The starting design was a 71-residue minibinder set against a bacterial methylated-DNA--protein-cysteine methyltransferase, a DNA repair enzyme. Its third and fourth helices, with the loop between them, lay across a largely helical patch of the target. The structures and binding effects described here all come from computation, and none was measured.

Target sequence: MKFAYYKTDFDPDKTFIEIGYEKDFIKSIKLLDGISHKDEKSKISDKCFKELEEYFKGKRKKFTVKFKAHGTEFQEKCWKELLKIPYGQTKTYGQIAEEIKNPKAARAVGNANNKNPLWIIIPCHRVLGKNGSLTGYAGGLKIKEKLLKLEKENL

Starting design: SPIEEFSGGISNLEEAKEMQEAFSEYAREHGNEEAAEDFEDLYDDFLEEGEDPEELYNAMMAMFKFEFLNQ

Here is the predicted structure of the unmutated complex.
């Protein structure tokens, strides 16, 4: 797997987007505070970053870059349901649990959501807790709120 | 399979830890490190957030059944 790094001003502390790819498929997208792999920009990683830039400007609602998310069978099932949540809309962890036919598994859905390998492309930011909020690390919650605000402002 | 051992539920911290350890060990024995880590993360979240043991039980059972029993 190869990695490419791009500067971003989306967050004041995490200033790099890391894009992991293999052949013609994007495999990971992360917002990071540094570089940990060799930077190997390519046509597919450049296409992915261009689509992310358009998304940040409010000009892109759907992604066309090819991707593959790898995880447990449960995680992959959850991520497939997340991909169905439209731009500017949200669902709860409980609603996703019902959609995968495991209505008591909202906590397990939350765990799968937190292990999303494809930041933004798999829209884990569109999933909310029971009371419509998430408590946790300020950086993670702050980023989620910023993404939701961006989408609402560009409906 | 460890699922039968815990079919009666869990009611306290010790039982929650025993269930998590059994499910993670089973997952590792079957070459599924990611599932083993997921069980550990669910338990750690339970400890940090003070949740109902029934929610942890349901989460671990749902993940186990889906991952290893095709349910």
């Amino acid at each position: 797997m190869k990695f490419a790094y791009y500067k971003t001003d989306f967050d004041p502390d995490k200033t790099f987007i890391e894009i992991g790819y293999e052949k013609d498929f994007i495999k990971s997208i992360k917002l990071l505070d540094g570089i940990s792999h060799k930077d190997e920009k390519s046509k597919i990683s450049d296409k992915c970053f261009k689509e992310l830039e358009e998304y940040f400007k409010g000009k892109r609602k759907k992604f066309t870059v090819k991707f593959k998310a790898h995880g447990t069978e449960f995680q992959e099932k959850c991520w497939k349901e997340l991909l169905k949540i439209p731009y500017g809309q949200t669902k709860t962890y409980g609603q996703i649990a019902e959609e995968i036919k495991n209505p008591k598994a909202a906590r397990a859905v939350g765990n799968a959501n937190n292990k999303n390998p494809l930041w933004i492309i798999i829209p884990c930011h569109r999933v909310l807790g029971k009371n419509g909020s998430l408590t946790g690390y300020a950086g993670g919650l702050k980023i989620k709120e910023k993404l939701l605000k961006l989408e609402k402002e560009n409906l | 399979s460890p699922i039968e051992e815990f079919s009666g539920g869990i009611s306290n911290l010790e039982e929650a830890k025993e269930m998590q350890e059994a499910f993670s060990e089973y997952a590792r024995e079957h070459g599924n490190e990611e599932a083993a880590e997921d069980f550990e993360d669910l338990y750690d979240d339970f400890l940090e957030e003070g949740e109902d043991p029934e929610e942890l039980y349901n989460a671990m059972m749902a993940m186990f059944k889906f991952e290893f029993l095709n349910q």

On the binder's third helix, Asp38 and Asp41 formed salt bridges with target Lys115, while Leu42 rested against target Arg107 and Asn111. Binder Glu49 and Glu51 also paired with Arg107. On the fourth helix, Ala59, Met63 and Phe66 covered the surface around target Phe74 and Ala108, and Glu67 met the target backbone. Each variant was built on, and compared with, the best design up to that point, called the template. Mutations always refer to the binder.

The first variant carried Ala62Lys, at a fourth-helix alanine that only grazed target Asn102 and Ala105. It scored far below the template, and no reliable binding pose emerged. A residue that makes little contact may still have little room, and lysine was probably too large here.

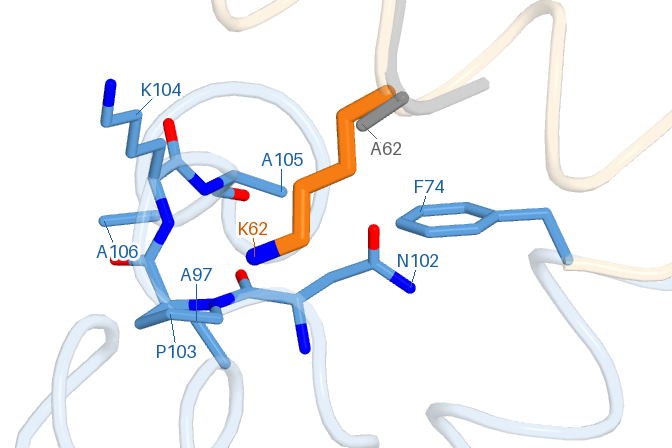
Ala62Lys overlaid on the template's pose near target Asn102, Lys104 and Ala105, with the old side chain in gray, the new one in orange and target residues in blue. These views use one predicted model apiece and draw its polar contacts as dashes; some don't hold up in repeat predictions, and the text doesn't count them.

Asn58Asp altered a fourth-helix residue lying against target Lys104. The mutation was predicted to be tolerated, with no clear gain, and the template was kept. Aspartate, similar in shape to asparagine, leaned on the same lysine, but its charge produced no salt bridge.

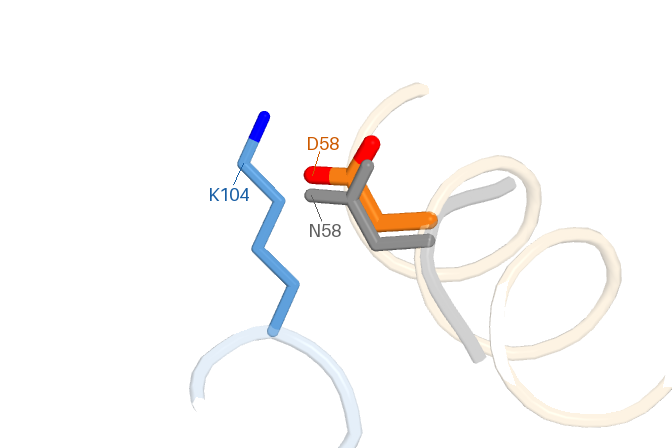
Asn58Asp beside target Lys104.

The next variant combined Asp41Glu, Asn58Asp and Glu67Leu. Asp41 had paired with target Lys115 and Asn58 had touched Lys104, while Glu67 had lain against Thr72 and Glu73 and hydrogen-bonded to the backbone of Glu73 and Phe74. The set was predicted to be severely damaging, and the binder could not be placed with confidence. Leucine cannot make those hydrogen bonds, although its effect could not be separated from the others.

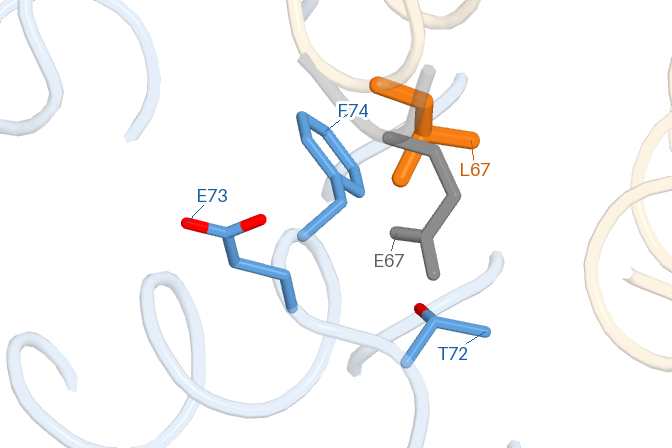
Glu67Leu with target Thr72, Glu73 and Phe74.

Glu51Arg reversed the charge of a loop residue that lay against target Arg107 in a salt bridge. This variant scored below the template. Arg51 found no lasting partner, and binder Glu49 and Ala59 also lost their contacts with Arg107, although Glu67 gained a hydrogen bond to target Thr72. Repulsion between the arginines probably loosened this part of the interface.

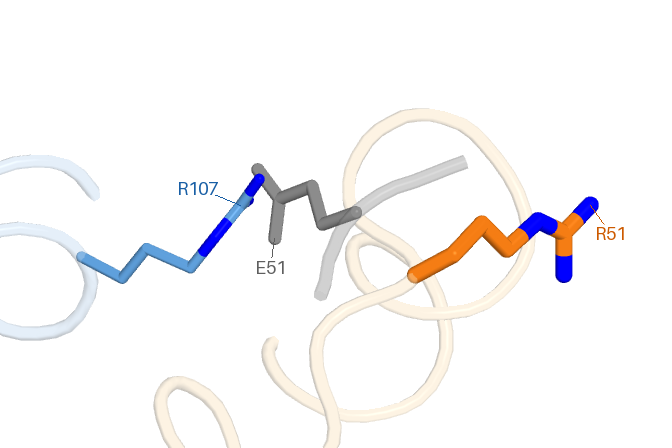
Glu51Arg and target Arg107.

Asp38Glu lengthened a third-helix side chain that hydrogen-bonded to target Gln75 and Asn111 and paired closely with Lys115. The predicted damage was severe, with no dependable pose. Since the charge was unchanged, the extra methylene group probably put the carboxylate out of register with its partners.

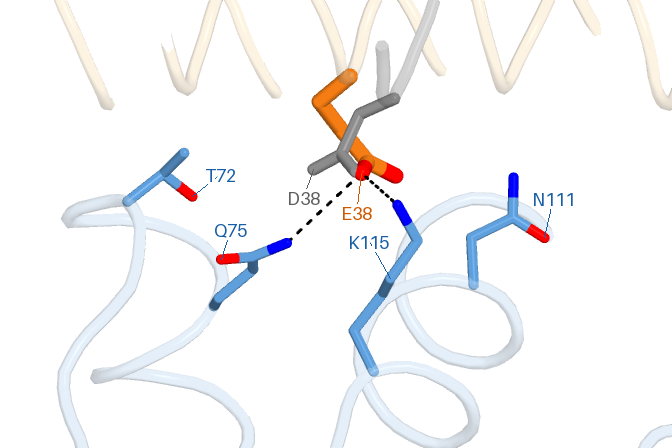
Asp38Glu among target Thr72, Gln75, Asn111 and Lys115.

Glu67Lys replaced the glutamate bonded to the backbone of target Glu73 and Phe74. It scored far below the template and left the binding pose uncertain. A positive charge might seem suited to the neighborhood of Glu73, but backbone NH groups need a hydrogen-bond acceptor, which the lysine side chain cannot provide.

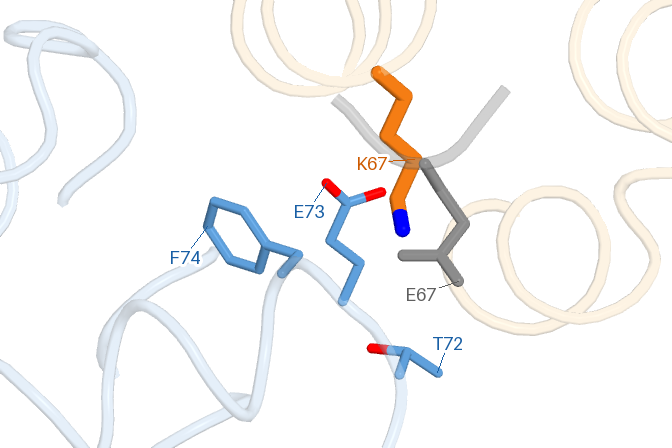
Glu67Lys next to target Thr72, Glu73 and Phe74.

In Glu55Met, the fourth helix gave up a residue that formed a salt bridge with target Lys130. The mutation was predicted to be damaging. Methionine made no steady contact with the target, so a favorable charge interaction was apparently lost with nothing in return.

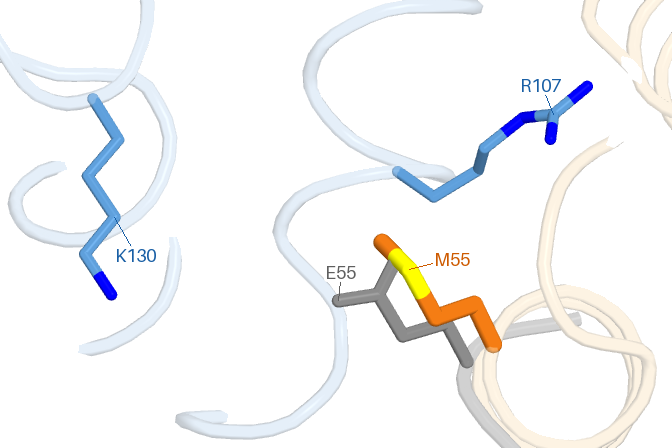
Glu55Met with target Arg107 and Lys130.

Glu34Val, Asp38Tyr and Leu42Met were made together on the third helix. Glu34 had hydrogen-bonded to the backbone of target Thr72, Asp38 had engaged Gln75, Asn111 and Lys115, and Leu42 had covered Arg107 and Asn111. The variant fell far below the template and yielded no trustworthy pose. Replacing acids with uncharged groups may have dismantled the polar network, but no single mutation could be blamed.

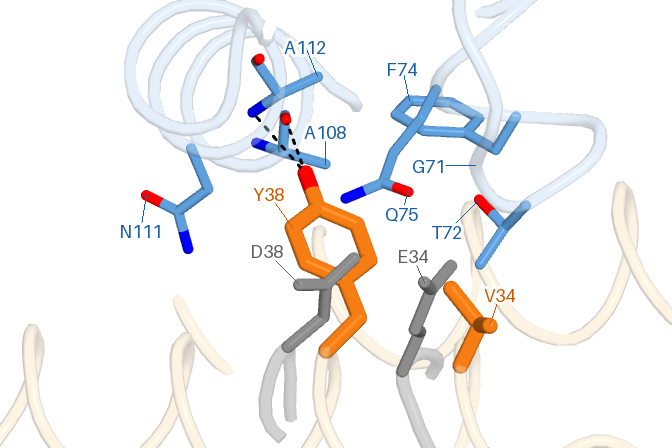
Asp38Tyr and Glu34Val near target Thr72, Gln75 and Asn111.

Ala62Leu returned to the alanine that lightly brushed target Asn102 and Ala105. It was predicted to be highly damaging, and the binder again had no well-defined placement. A hydrophobic side chain had now fared like a charged one, which pointed to size as the problem.

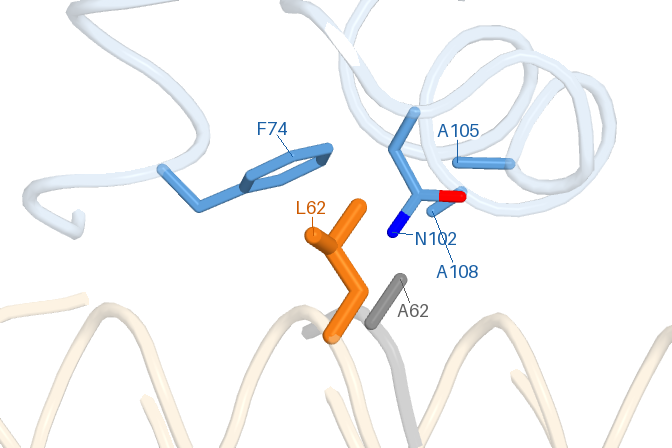
Ala62Leu near target Phe74, Asn102, Ala105 and Ala108.

Asp38Gln put a longer, neutral amide in place of the acid that engaged target Gln75, Asn111 and Lys115. It scored below the template. Gln38 hydrogen-bonded to target Thr72 and Asn111 and rested on Gln75, but no longer reached Lys115. New hydrogen bonds from binder Glu34 to target His70, and from binder Glu67 to Thr72, apparently did not make up for the original network. The contacts did not reveal why glutamine cost less than glutamate.

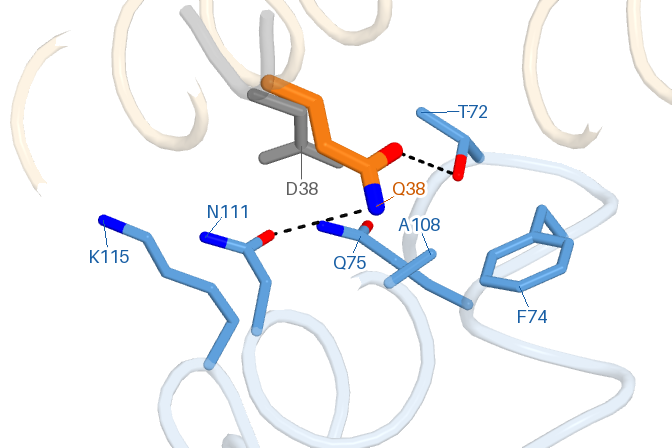
Asp38Gln among target Thr72, Gln75, Asn111 and Lys115.

Glu33Pro changed a residue early in the third helix that had no regular contact with the target. The mutation was predicted to be advantageous, and this variant became the template. Proline made no steady contact either, so the interface offered no explanation. Proline often suits the first turn of a helix, and it may have steadied the binder's own fold.

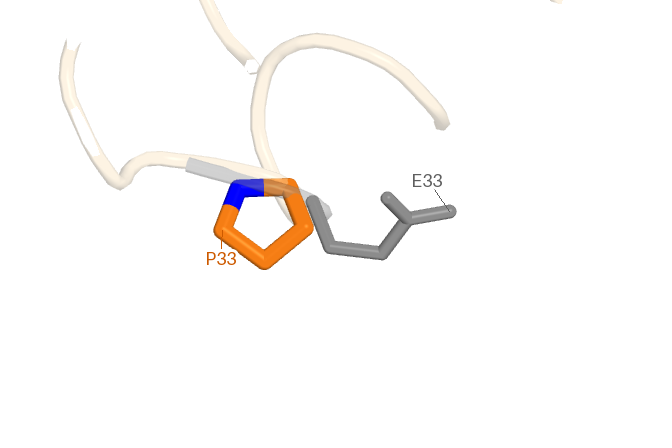
Glu33Pro, with no target residue close enough to be drawn.

Asp41Glu, Asp45Gln and Glu67Phe were then introduced together. Asp41 had paired with target Lys115, Asp45 had no regular partner, and Glu67 had bonded to the backbone of target Glu73 and Phe74. The combination scored far below the template, without a credible pose. Loss of the acceptor at position 67 would fit the earlier results, though the other mutations may have contributed.

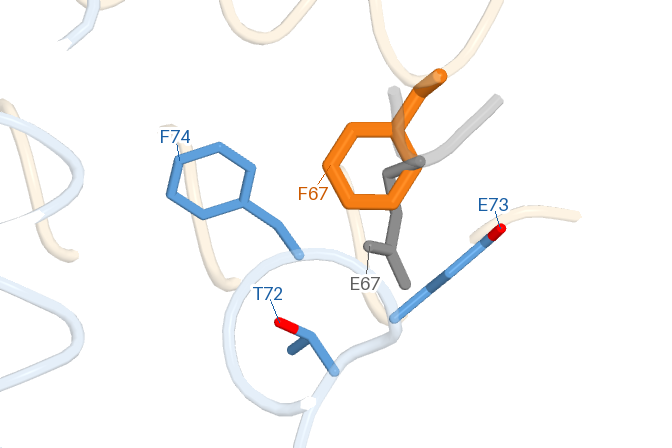
Glu67Phe against target Thr72, Glu73 and Phe74.

Met63Ile exchanged the fourth-helix residue that sat on target Phe74 and Ala108. It was predicted to be strongly advantageous and was carried forward in the new template. Isoleucine touched the same residues, and binder Glu67 gained a hydrogen bond to target Thr72. That bond had also appeared in poorer variants, so a likelier reason was that the compact, branched side chain fitted this hydrophobic patch better than flexible methionine.

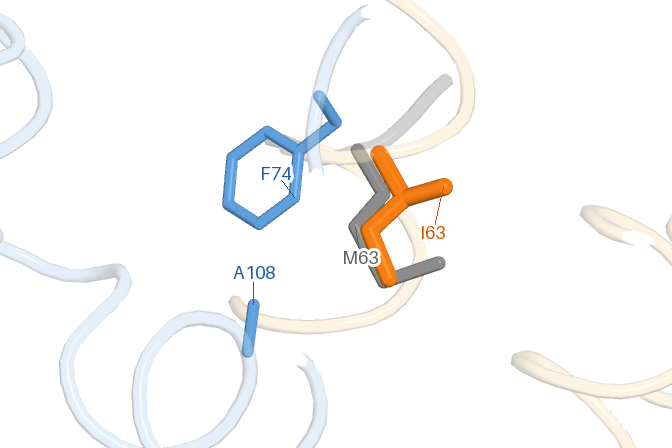
Met63Ile against target Phe74 and Ala108.

Glu55Trp replaced a glutamate that, in the current template, formed its salt bridge with target Arg107. The variant scored below the template. Tryptophan lay against Arg107, but binder Leu42 lost contact with that arginine, while Glu34 regained its bond to the backbone of target Thr72. As with methionine, the loss of negative charge was the probable cost.

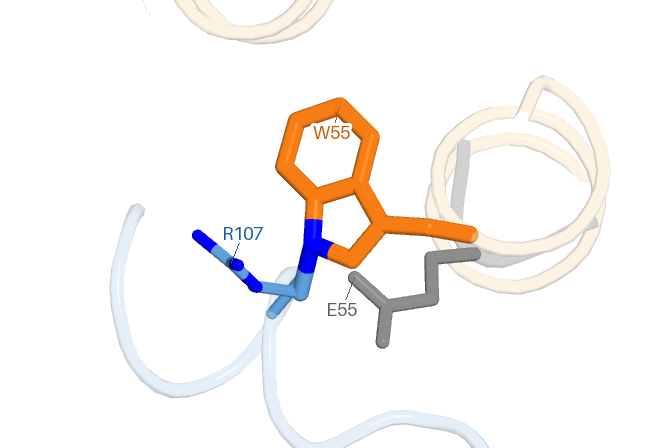
Glu55Trp beside target Arg107.

Glu51Asp shortened the loop residue that both touched and paired with target Arg107. It was predicted to be tolerated, scoring about level with the template, and was not adopted. Asp51 kept the salt bridge, although neither it nor binder Leu42 now nestled against the arginine. Charge seemed to matter more than length here.

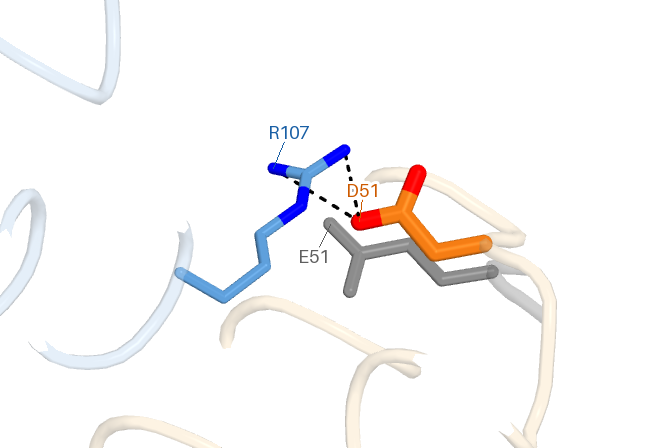
Glu51Asp and target Arg107.

Asp38Leu placed a hydrophobic group where aspartate had bonded to target Gln75, Asn111 and Lys115. A large penalty was predicted. Leucine merely rested on Gln75, and binder Glu55 lost its salt bridge to target Arg107. Although close to aspartate in shape, leucine presumably left the polar partners unsatisfied.

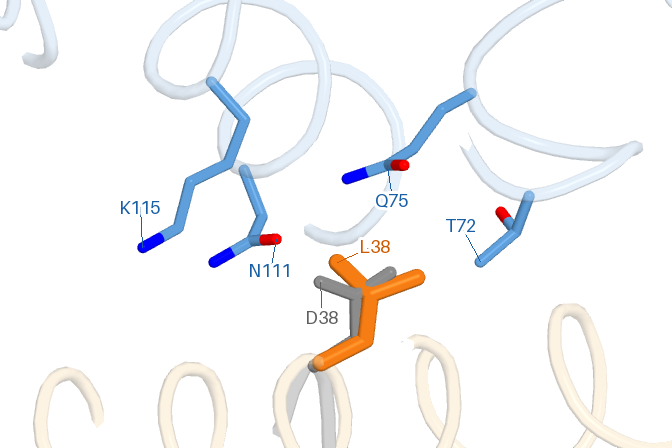
Asp38Leu among target Thr72, Gln75, Asn111 and Lys115.

Ile3Ala, Asn58Asp and Phe66Val were combined in one variant. Ile3, in the first helix, had no steady target contact, Asn58 touched target Lys104, and Phe66 lay on target Glu73, Phe74 and Lys77. The variant scored above the template and replaced it. The new residues kept the same pattern of contacts, which left the gain unexplained. Asn58Asp alone had been neutral in an earlier template, but the contributions could not be separated here.

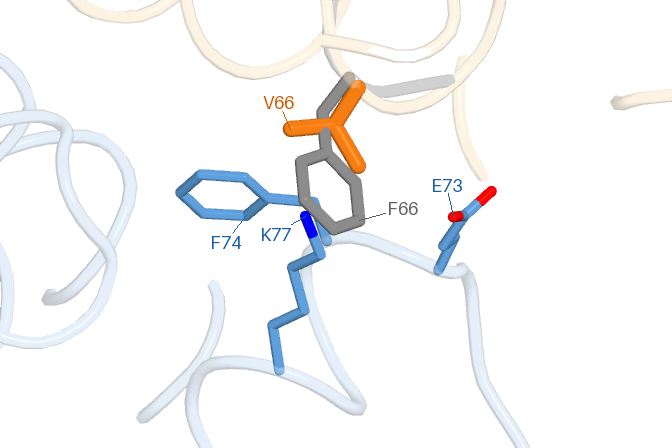
Phe66Val against target Glu73, Phe74 and Lys77.

This last variant was the best overall, carrying Ile3Ala, Glu33Pro, Asn58Asp, Met63Ile and Phe66Val. It scored far above the starting design, and its interface was predicted with confidence.

Final design: SPAEEFSGGISNLEEAKEMQEAFSEYAREHGNPEAAEDFEDLYDDFLEEGEDPEELYDAMMAIFKVEFLNQ

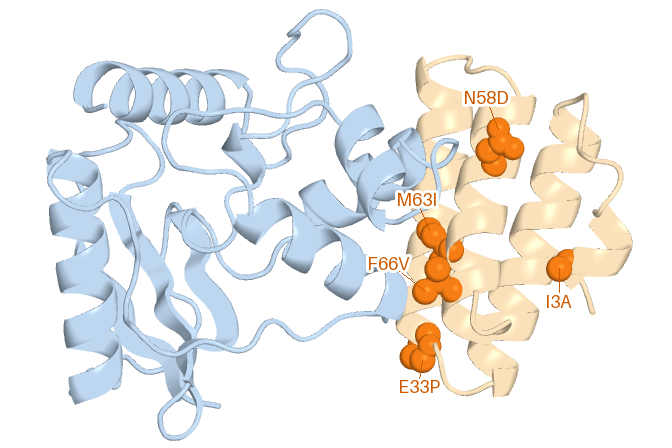
The final complex, with the target in pale blue, the binder in pale orange and side chains that differ from the start as orange spheres.

For this target, the predictions favor a compact hydrophobic contact flanked by well-placed acids. Binder position 63 did best with isoleucine against target Phe74 and Ala108, with Leu42, Ala59 and Val66 supplying the surrounding packing. Position 38 favored aspartate, whose length and charge suit target Gln75, Asn111 and Lys115, with binder Asp41 also pairing with that lysine. Position 67 favored glutamate as an acceptor for the target backbone, despite the like charge of nearby Glu73. Around target Arg107, the preferred design had acids at binder positions 49, 51 and 55, and either acid served at 51. Away from the interface, proline was favored at 33. The predictions argue against enlarging Ala62, lengthening or neutralizing Asp38, placing a positive charge at 51 or 67, and trading Glu55 for a hydrophobic side chain.